Editing a nanobody against a sigma-70 region 2 protein

The target is an RNA polymerase sigma-70 region 2 domain-containing protein from a Gemmatimonadota bacterium.

Target sequence: MARTEGRGMPQHNRALPDRTLLEWVAGGDAAALRELEQRHGTSVYALAYGIVIDPGEADAVVAETFAYVWLSAARFVETANTSVATWLGEITRSRARAVLLSREWAGGWSPLERAADFMTS

Starting nanobody, numbered sequentially along the chain like the target: QVQLQESGGGLVQPGGSLRLSCAASGSISDLDHVGWYRQAPGKQREPVAISLPLGRTYYAEPVKGRFTISRDNAQNKVYLQMNSLKPEDTAVYYCWLWRASDDPDSWGQGTQVTVSS

Co-folded model of the target and the binder:
Amino acid sequence: MARTEGRGMPQHNRALPDRTLLEWVAGGDAAALRELEQRHGTSVYALAYGIVIDPGEADAVVAETFAYVWLSAARFVETANTSVATWLGEITRSRARAVLLSREWAGGWSPLERAADFMTS
Amino acid sequence: QVQLQESGGGLVQPGGSLRLSCAASGSISDLDHVGWYRQAPGKQREPVAISLPLGRTYYAEPVKGRFTISRDNAQNKVYLQMNSLKPEDTAVYYCWLWRASDDPDSWGQGTQVTVSS
Repeated sequence: MARTEGRGMPQHNRALPDRTLLEWVAGGDAAALRELEQRHGTSVYALAYGIVIDPGEADAVVAETFAYVWLSAARFVETANTSVATWLGEITRSRARAVLLSREWAGGWSPLERAADFMTS
Repeated sequence: QVQLQESGGGLVQPGGSLRLSCAASGSISDLDHVGWYRQAPGKQREPVAISLPLGRTYYAEPVKGRFTISRDNAQNKVYLQMNSLKPEDTAVYYCWLWRASDDPDSWGQGTQVTVSS
């Protein structure tokens, strides 16, 4: 009975709260991160796609969202008073907007000259 | 919701430098987008510099190589270092913040920068 993989925690305990999984992520538990990805990945993708409207960029936003979770879990656990689902949404929207702004700024500055186009012709 | 207050503007000769500061009333996180805009007399407000999450920065073409945006999230501050200033940099400079929570774009009240010989 010295083997730990079958004792102490059920392998497929879908009842574990998001916050408990995130506490394990903060402790370096990659399987807990994969469980959060399985649980939330579809909703994160849908939110990202609704903003960037490009499957490849939406995939990248999803990957970056969970990479950020991996890097930031300990800070969230120590300081946050929001749900994990809310936090995932904030990360996703922030990364997706960064994609949009990168498009605009990488193409150079051409913003409000378009406003002048309204009325001069 | 988040309140922003700029400081550090003033009168400077061409070729001089200024450092603008922006104090936020609440915490700035590495998920927030921050930036600087400016408005010269008789012109529309235009973007100057932006700092995106995860450290990527962008600059308007007229200021590239002369201006540097930075932030100190621990101190709730955003900075704009302005070097090699030119008369065409004369404007009111505004701090800007956007975050994904239900807190729409925040703007400071502005700080005047005047570059004159």

Every structure and outcome here is a computed prediction, with no laboratory measurement behind it.

1. The starting nanobody is the parent sequence until a variant improves on it. This variant combines L31Y, Y58D and S101A. In CDR1, Leu31 lies against the target's Tyr68, Ile91 and Ser94. In CDR2, Tyr58 hydrogen-bonds to target Ser102 and rests on Trp105, while Ser101 of CDR3 touches target Glu90. The modelled interface deteriorates sharply. No reliable binding arrangement emerges, and the loss cannot be assigned to any one edit.

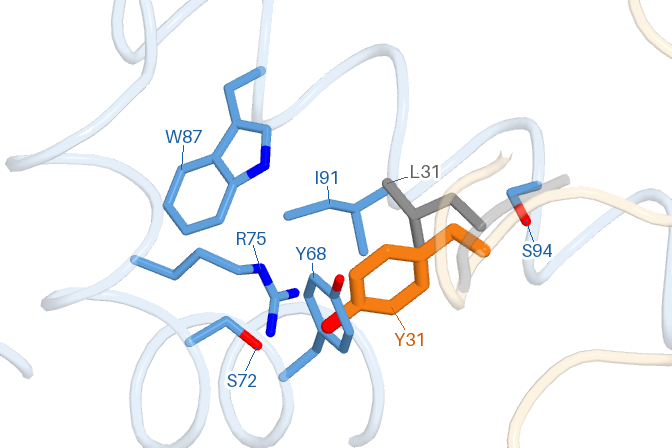
L31Y laid onto the parent's pose near target Tyr68, Ile91 and Ser94, with the old side chain gray, the new one orange and target residues blue. Each close-up shows one of several predicted models, with close polar atoms joined by dashes; some don't hold up in repeat predictions, and the text doesn't count them.

2. L31S alone replaces the leucine that meets target Tyr68, Ile91 and Ser94 and hydrogen-bonds to Ser94 through its backbone. The variant scores far below the parent sequence and cannot be placed with confidence. Serine is probably too small and polar to cover this largely hydrophobic patch.

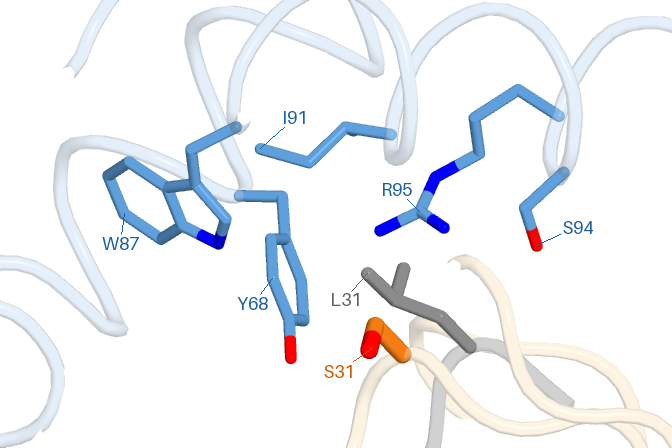
L31S beside target Tyr68, Ile91 and Ser94.

3. D30L changes a CDR1 aspartate that hydrogen-bonds to the target's Tyr68 and forms a salt bridge with its Arg75. The edit is predicted to diminish binding. The nanobody moves, and Leu30 only grazes Arg75. Leucine is close to aspartate in size but can make neither polar interaction, which likely explains the cost.

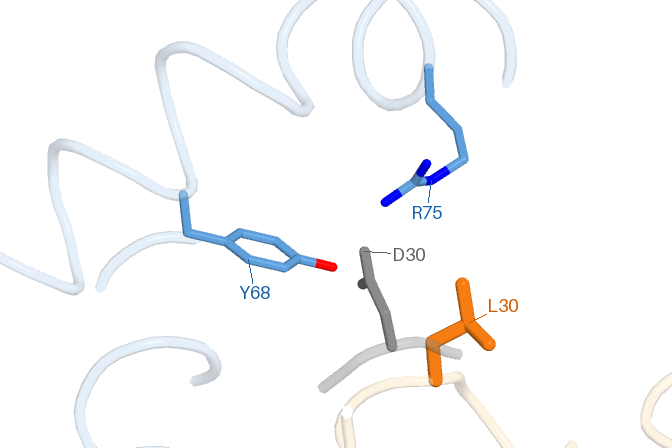
D30L with target Tyr68 and Arg75.

4. W98L alters CDR3, where the tryptophan lies against the target's Arg93, Ser94 and Arg97. It is predicted to destabilize the complex severely, and no dependable model results. Aromatic rings make good partners for arginine, offering a flat face to its positive charge, and leucine presumably cannot fill that role.

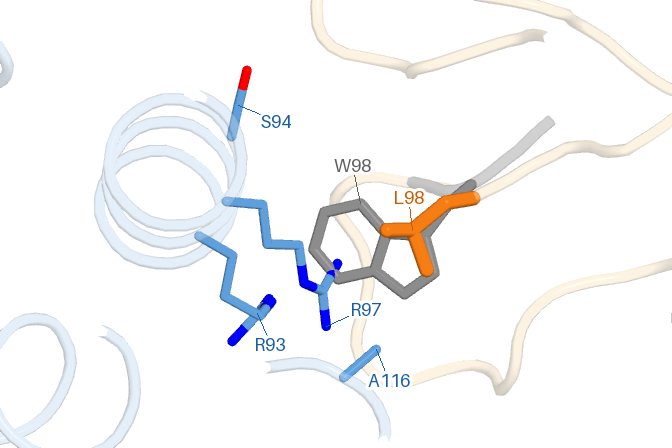
W98L among target Arg93, Ser94 and Arg97.

5. The next variant carries L31F, L54V and Y59F. Leu31 occupies the target patch around Tyr68 and Ile91. In CDR2, Leu54 brushes target Tyr68 and Arg95, and Tyr59 brushes target Trp105. Together the edits are predicted to be very harmful, leaving the nanobody's position uncertain. A ring may fit poorly at position 31, where tyrosine also accompanied a large loss, but neither aromatic edit is tested alone.

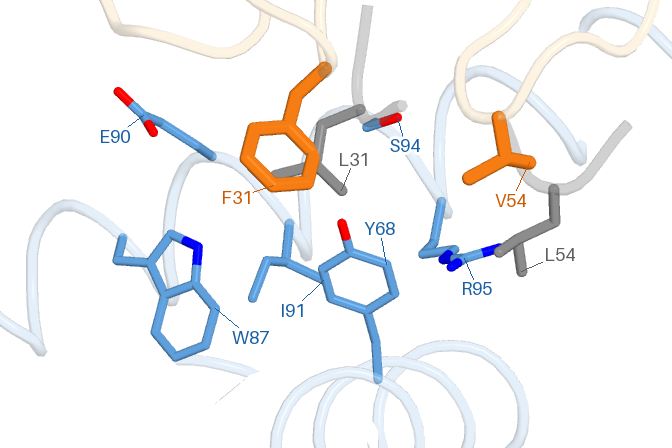
L31F and L54V near target Tyr68, Ile91, Ser94 and Arg95.

6. D30N turns the aspartate paired with target Tyr68 and Arg75 into its neutral amide. The modelled interface deteriorates. Asn30 makes only faint contact with Tyr68, and both the hydrogen bond and the salt bridge are gone. Because the shape hardly changes, the negative charge appears to be what matters.

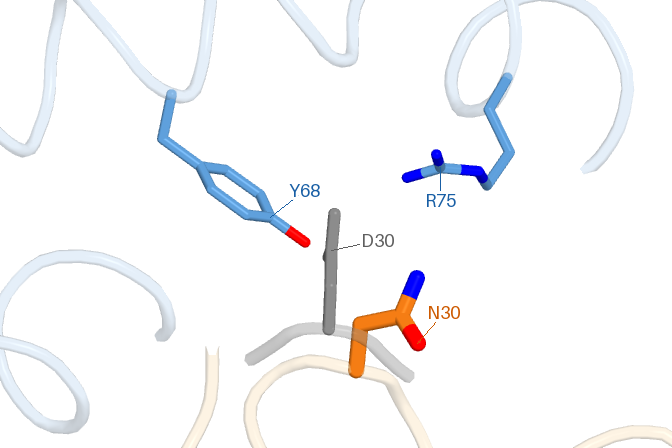
D30N with target Tyr68 and Arg75.

7. S101R puts a long, positive side chain in CDR3 where serine touches the target's Glu90. The edit is predicted to be harmless but no help, and it is not kept. Arg101 rests against Glu90 without forming a salt bridge, while the binder's Ala100 loses its packing against target Arg93. Placing opposite charges near each other does not guarantee a useful pairing.

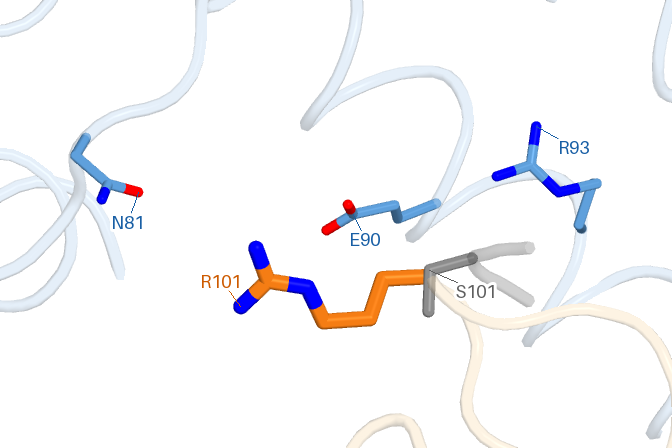
S101R near target Glu90 and Arg93.

8. A100D changes a CDR3 alanine that sits against target Glu90 and Arg93 and hydrogen-bonds to Arg93 through its backbone. The variant scores far below the parent sequence, with no trustworthy docking. The site may have little room for more than a methyl group, and a carboxylate could also be repelled by Glu90.

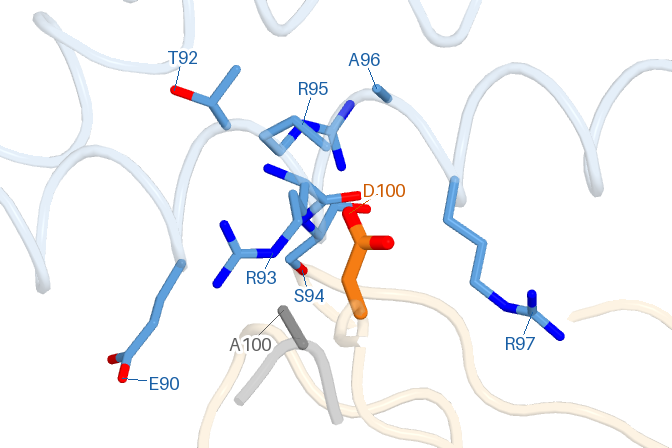
A100D laid onto the parent's pose, beside target Glu90, Arg93 and Ser94.

9. D30F substitutes an aromatic ring for the aspartate that engages target Tyr68 and Arg75. This is predicted to destabilize the complex. Phe30 leans on Arg75 and the nanobody settles differently, with the binder's Leu54 gaining contact with target Tyr68 and its Leu52 leaving target Ala98. Leucine, asparagine and phenylalanine all forfeit the salt bridge, the likeliest common cause of their losses.

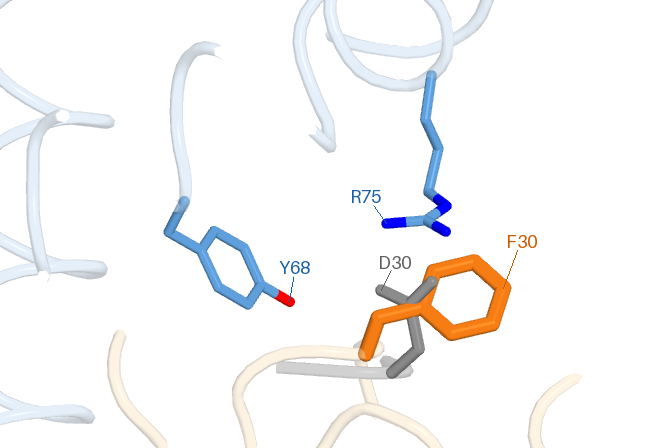
D30F near target Tyr68 and Arg75, with the old binder laid onto the new pose.

10. D105S removes a CDR3 carboxylate that only just reaches the target's Arg97. The modelled interface deteriorates drastically, and no convincing complex forms. So faint a contact does not explain the result. The binder's Asp105 may help shape its loop, or attract the target's arginines from a distance.

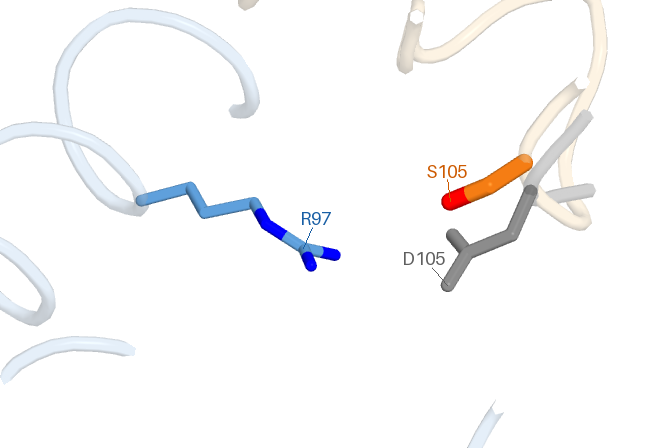
D105S near target Arg97.

11. I50P replaces a CDR2 isoleucine lying against the target's Leu101 and Trp105. The variant scores level with the parent sequence and is not adopted. Pro50 keeps the contact with Trp105 but not Leu101, and the binder's Asp30 loses its hydrogen bond to target Tyr68. A compact nonpolar residue against Trp105 seems sufficient here.

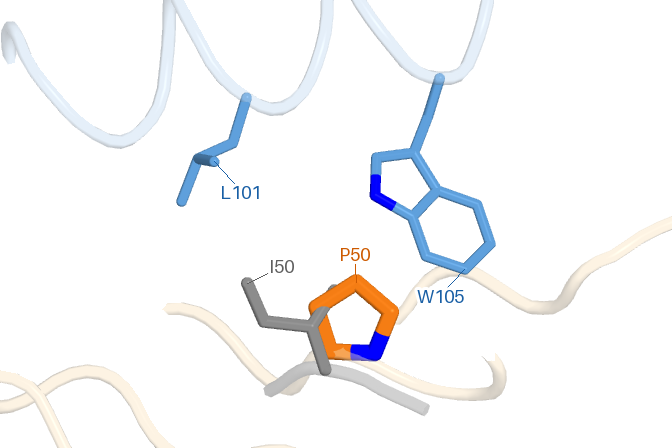
I50P with target Leu101 and Trp105.

12. L52W, Y59M and A100Q come together. Leu52 in CDR2 contacts the target's Ala98 and Leu101, Tyr59 skims its Trp105, and Ala100 adjoins its Glu90 and Arg93. The combination is predicted to diminish binding greatly, and its placement is unreliable. Extra bulk at position 52 or 100 could hold the nanobody away from the target helix, though the edits cannot be separated.

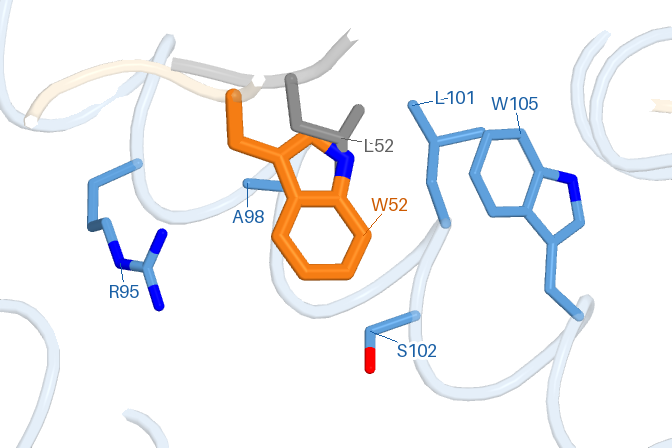
L52W near target Ala98, Leu101 and Trp105.

13. Y58L changes the CDR2 tyrosine that hydrogen-bonds to the target's Ser102 and rests on its Trp105. The edit is predicted to boost binding greatly, and the variant becomes the parent sequence. Leu58 gives up the hydrogen bond and nestles against target Leu101 and Trp105. Elsewhere, the binder's Leu31 reaches Glu90, its His33 gains a hydrogen bond to Ser94 and its Leu54 meets Tyr68, although its Asp30 no longer bonds to Tyr68 and its Leu52 leaves Leu101. A smaller nonpolar side chain probably suits this hydrophobic surface better and lets the other loops seat well.

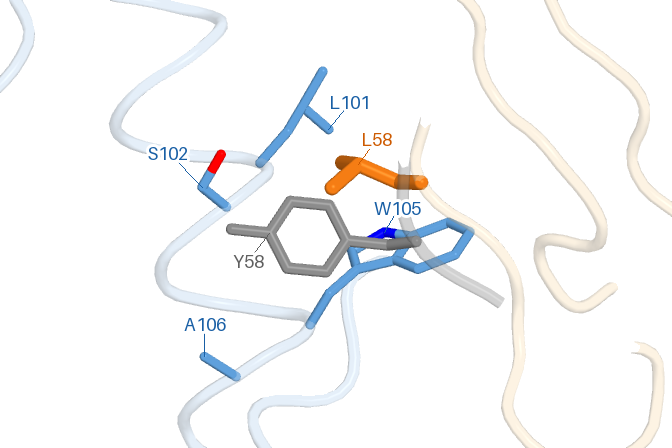
Y58L with target Leu101, Ser102 and Trp105.

14. Y59L, W98Y and D102G are added to the new parent sequence. Tyr59 lightly touches target Trp105, Trp98 lies against target Arg93, Ser94 and Arg97, and Asp102 of CDR3 grazes Arg93. The modelled interface improves, and all three edits are carried forward. The nanobody repositions, with Tyr98 staying against Arg97 and hydrogen-bonding to the backbone of Arg93. The backbone of the binder's Ser101 also bonds to Arg93, while Leu59 and Gly102 remain peripheral. No edit can be credited alone, but tyrosine keeps the aromatic face that leucine lacked at position 98.

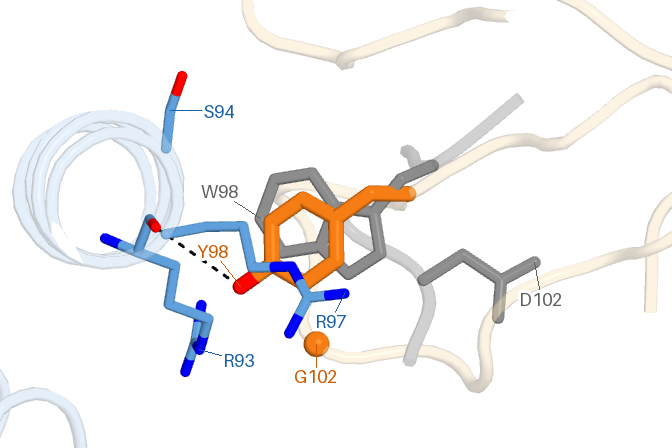
W98Y and D102G near target Arg93, Ser94 and Arg97.

15. P53G replaces a rigid CDR2 proline that has only glancing contact with the target's Ser94. The edit is predicted to be helpful and joins the parent sequence. The nanobody adjusts again, and the backbone of Gly53 hydrogen-bonds to target Arg95. Its neighbours gain contacts too, Leu52 with target Ala98 and Leu101, and Leu54 with Arg95, although the binder's His33 and Tyr98 each lose a hydrogen bond. Glycine's small size and backbone freedom probably let the loop approach the helix more closely.

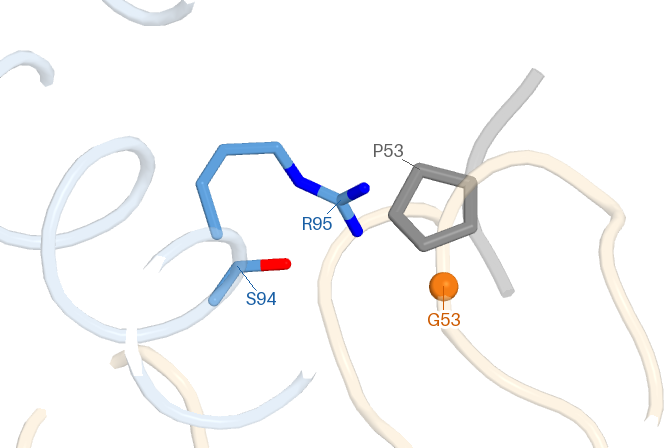
P53G beside target Ser94 and Arg95.

16. I50K, L52W and G53K all fall in CDR2. Ile50 touches the target's Trp105, Leu52 meets its Ala98 and Leu101, and Gly53 bonds to its Arg95. The variant scores far below the parent sequence and yields no credible arrangement. Plausible causes include a charge against the hydrophobic Trp105, crowding at position 52 and repulsion between Lys53 and Arg95, but none is isolated.

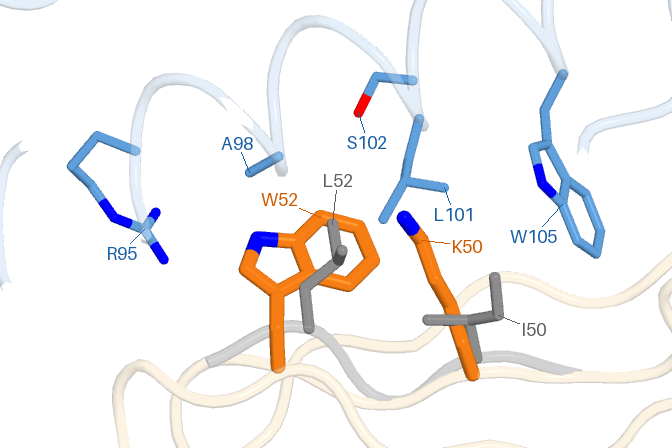
I50K and L52W laid onto the parent's pose, near target Ala98, Leu101 and Trp105.

17. H33Q changes a CDR1 histidine that hydrogen-bonds to the backbone of target Ser94 and lies against Ser94, Arg97 and Ala98. The edit is predicted to be harmful. Gln33 keeps the hydrogen bond but packs only against Arg97. The backbone bond to target Arg95 passes from the binder's Gly53 to its Leu52, and its Leu59 gains one to target Trp105. The histidine ring seems to fill space along the helix that a flexible amide leaves open.

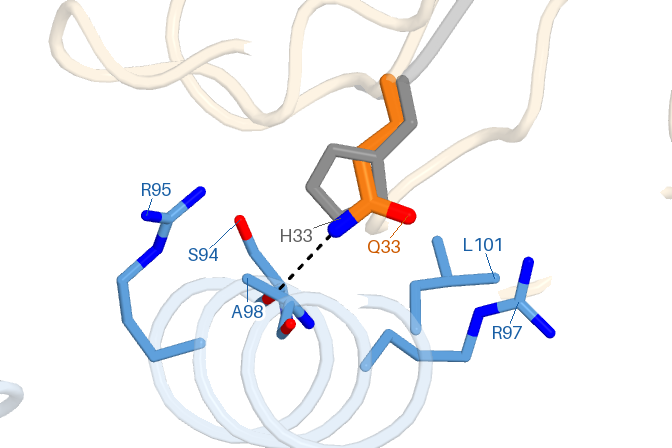
H33Q with target Ser94, Arg97 and Ala98.

18. L31N replaces the leucine that now contacts target Tyr68, Glu90, Ile91 and Ser94. The modelled interface deteriorates markedly. Asn31 retains the backbone hydrogen bond and the contact with Ser94 but loses the rest of the patch, and the binder's Leu52 leaves target Leu101. Asparagine is near leucine in size, so this result and that of serine together point to a need for hydrophobic packing.

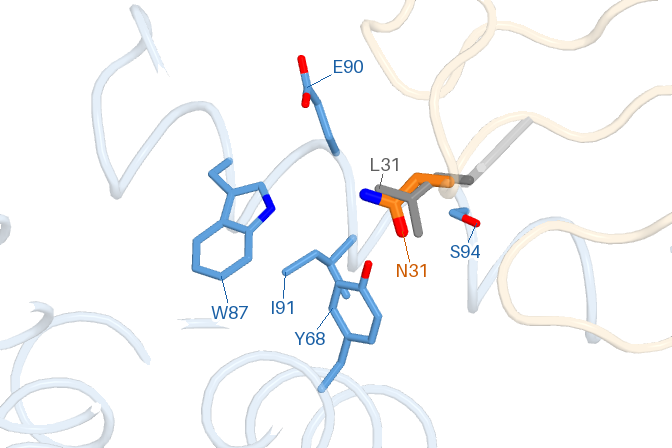
L31N near target Tyr68, Glu90, Ile91 and Ser94.

The best design is variant 15, which carries P53G, Y58L, Y59L, W98Y and D102G. It scores far above the starting nanobody, and its interface is predicted with confidence.

Final sequence: QVQLQESGGGLVQPGGSLRLSCAASGSISDLDHVGWYRQAPGKQREPVAISLGLGRTLLAEPVKGRFTISRDNAQNKVYLQMNSLKPEDTAVYYCWLYRASGDPDSWGQGTQVTVSS

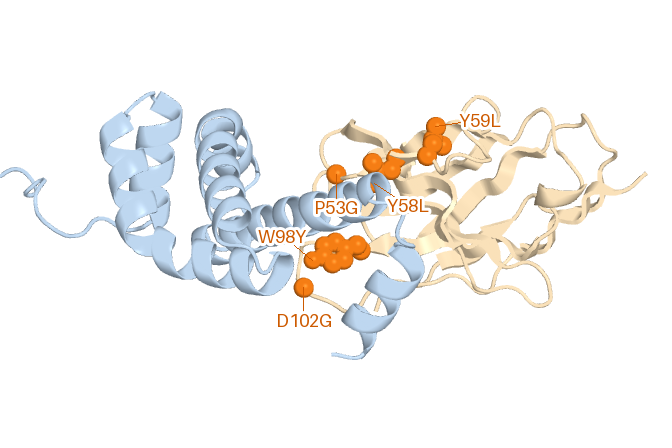
The whole final complex, with the target pale blue, the binder pale orange and the side chains that differ from the start shown as orange spheres.

Against this target, the predictions favor a binder that follows the helical surface from Glu90 to Trp105 and covers two hydrophobic patches. The patch at target Tyr68 and Ile91 calls for leucine at binder position 31. The patch at target Ala98, Leu101 and Trp105 suits compact nonpolar residues at binder positions 50, 52 and 58, with Leu58 the clearest single gain. The binder's framework extends this surface, with Pro47 and Ala60 against target Trp105.

Between and beside the patches, the predictions favor histidine at binder position 33 against target Ser94 and an aromatic ring at 98 against target Arg97. They also favor glycine at 53 and alanine at 100, whose backbones bond to target Arg95 and Arg93, respectively. The binder's Asp30 and Asp105 are worth keeping, since replacing either was predicted to weaken the starting complex, although neither is a prominent contact in the final model.

The edits to avoid are polar side chains at binder position 31, glutamine at 33, leucine at 98 and aspartate at 100. Aromatic rings at 31 or 52 and lysines at 50 or 53 are also suspect, but the evidence against them comes only from combined edits.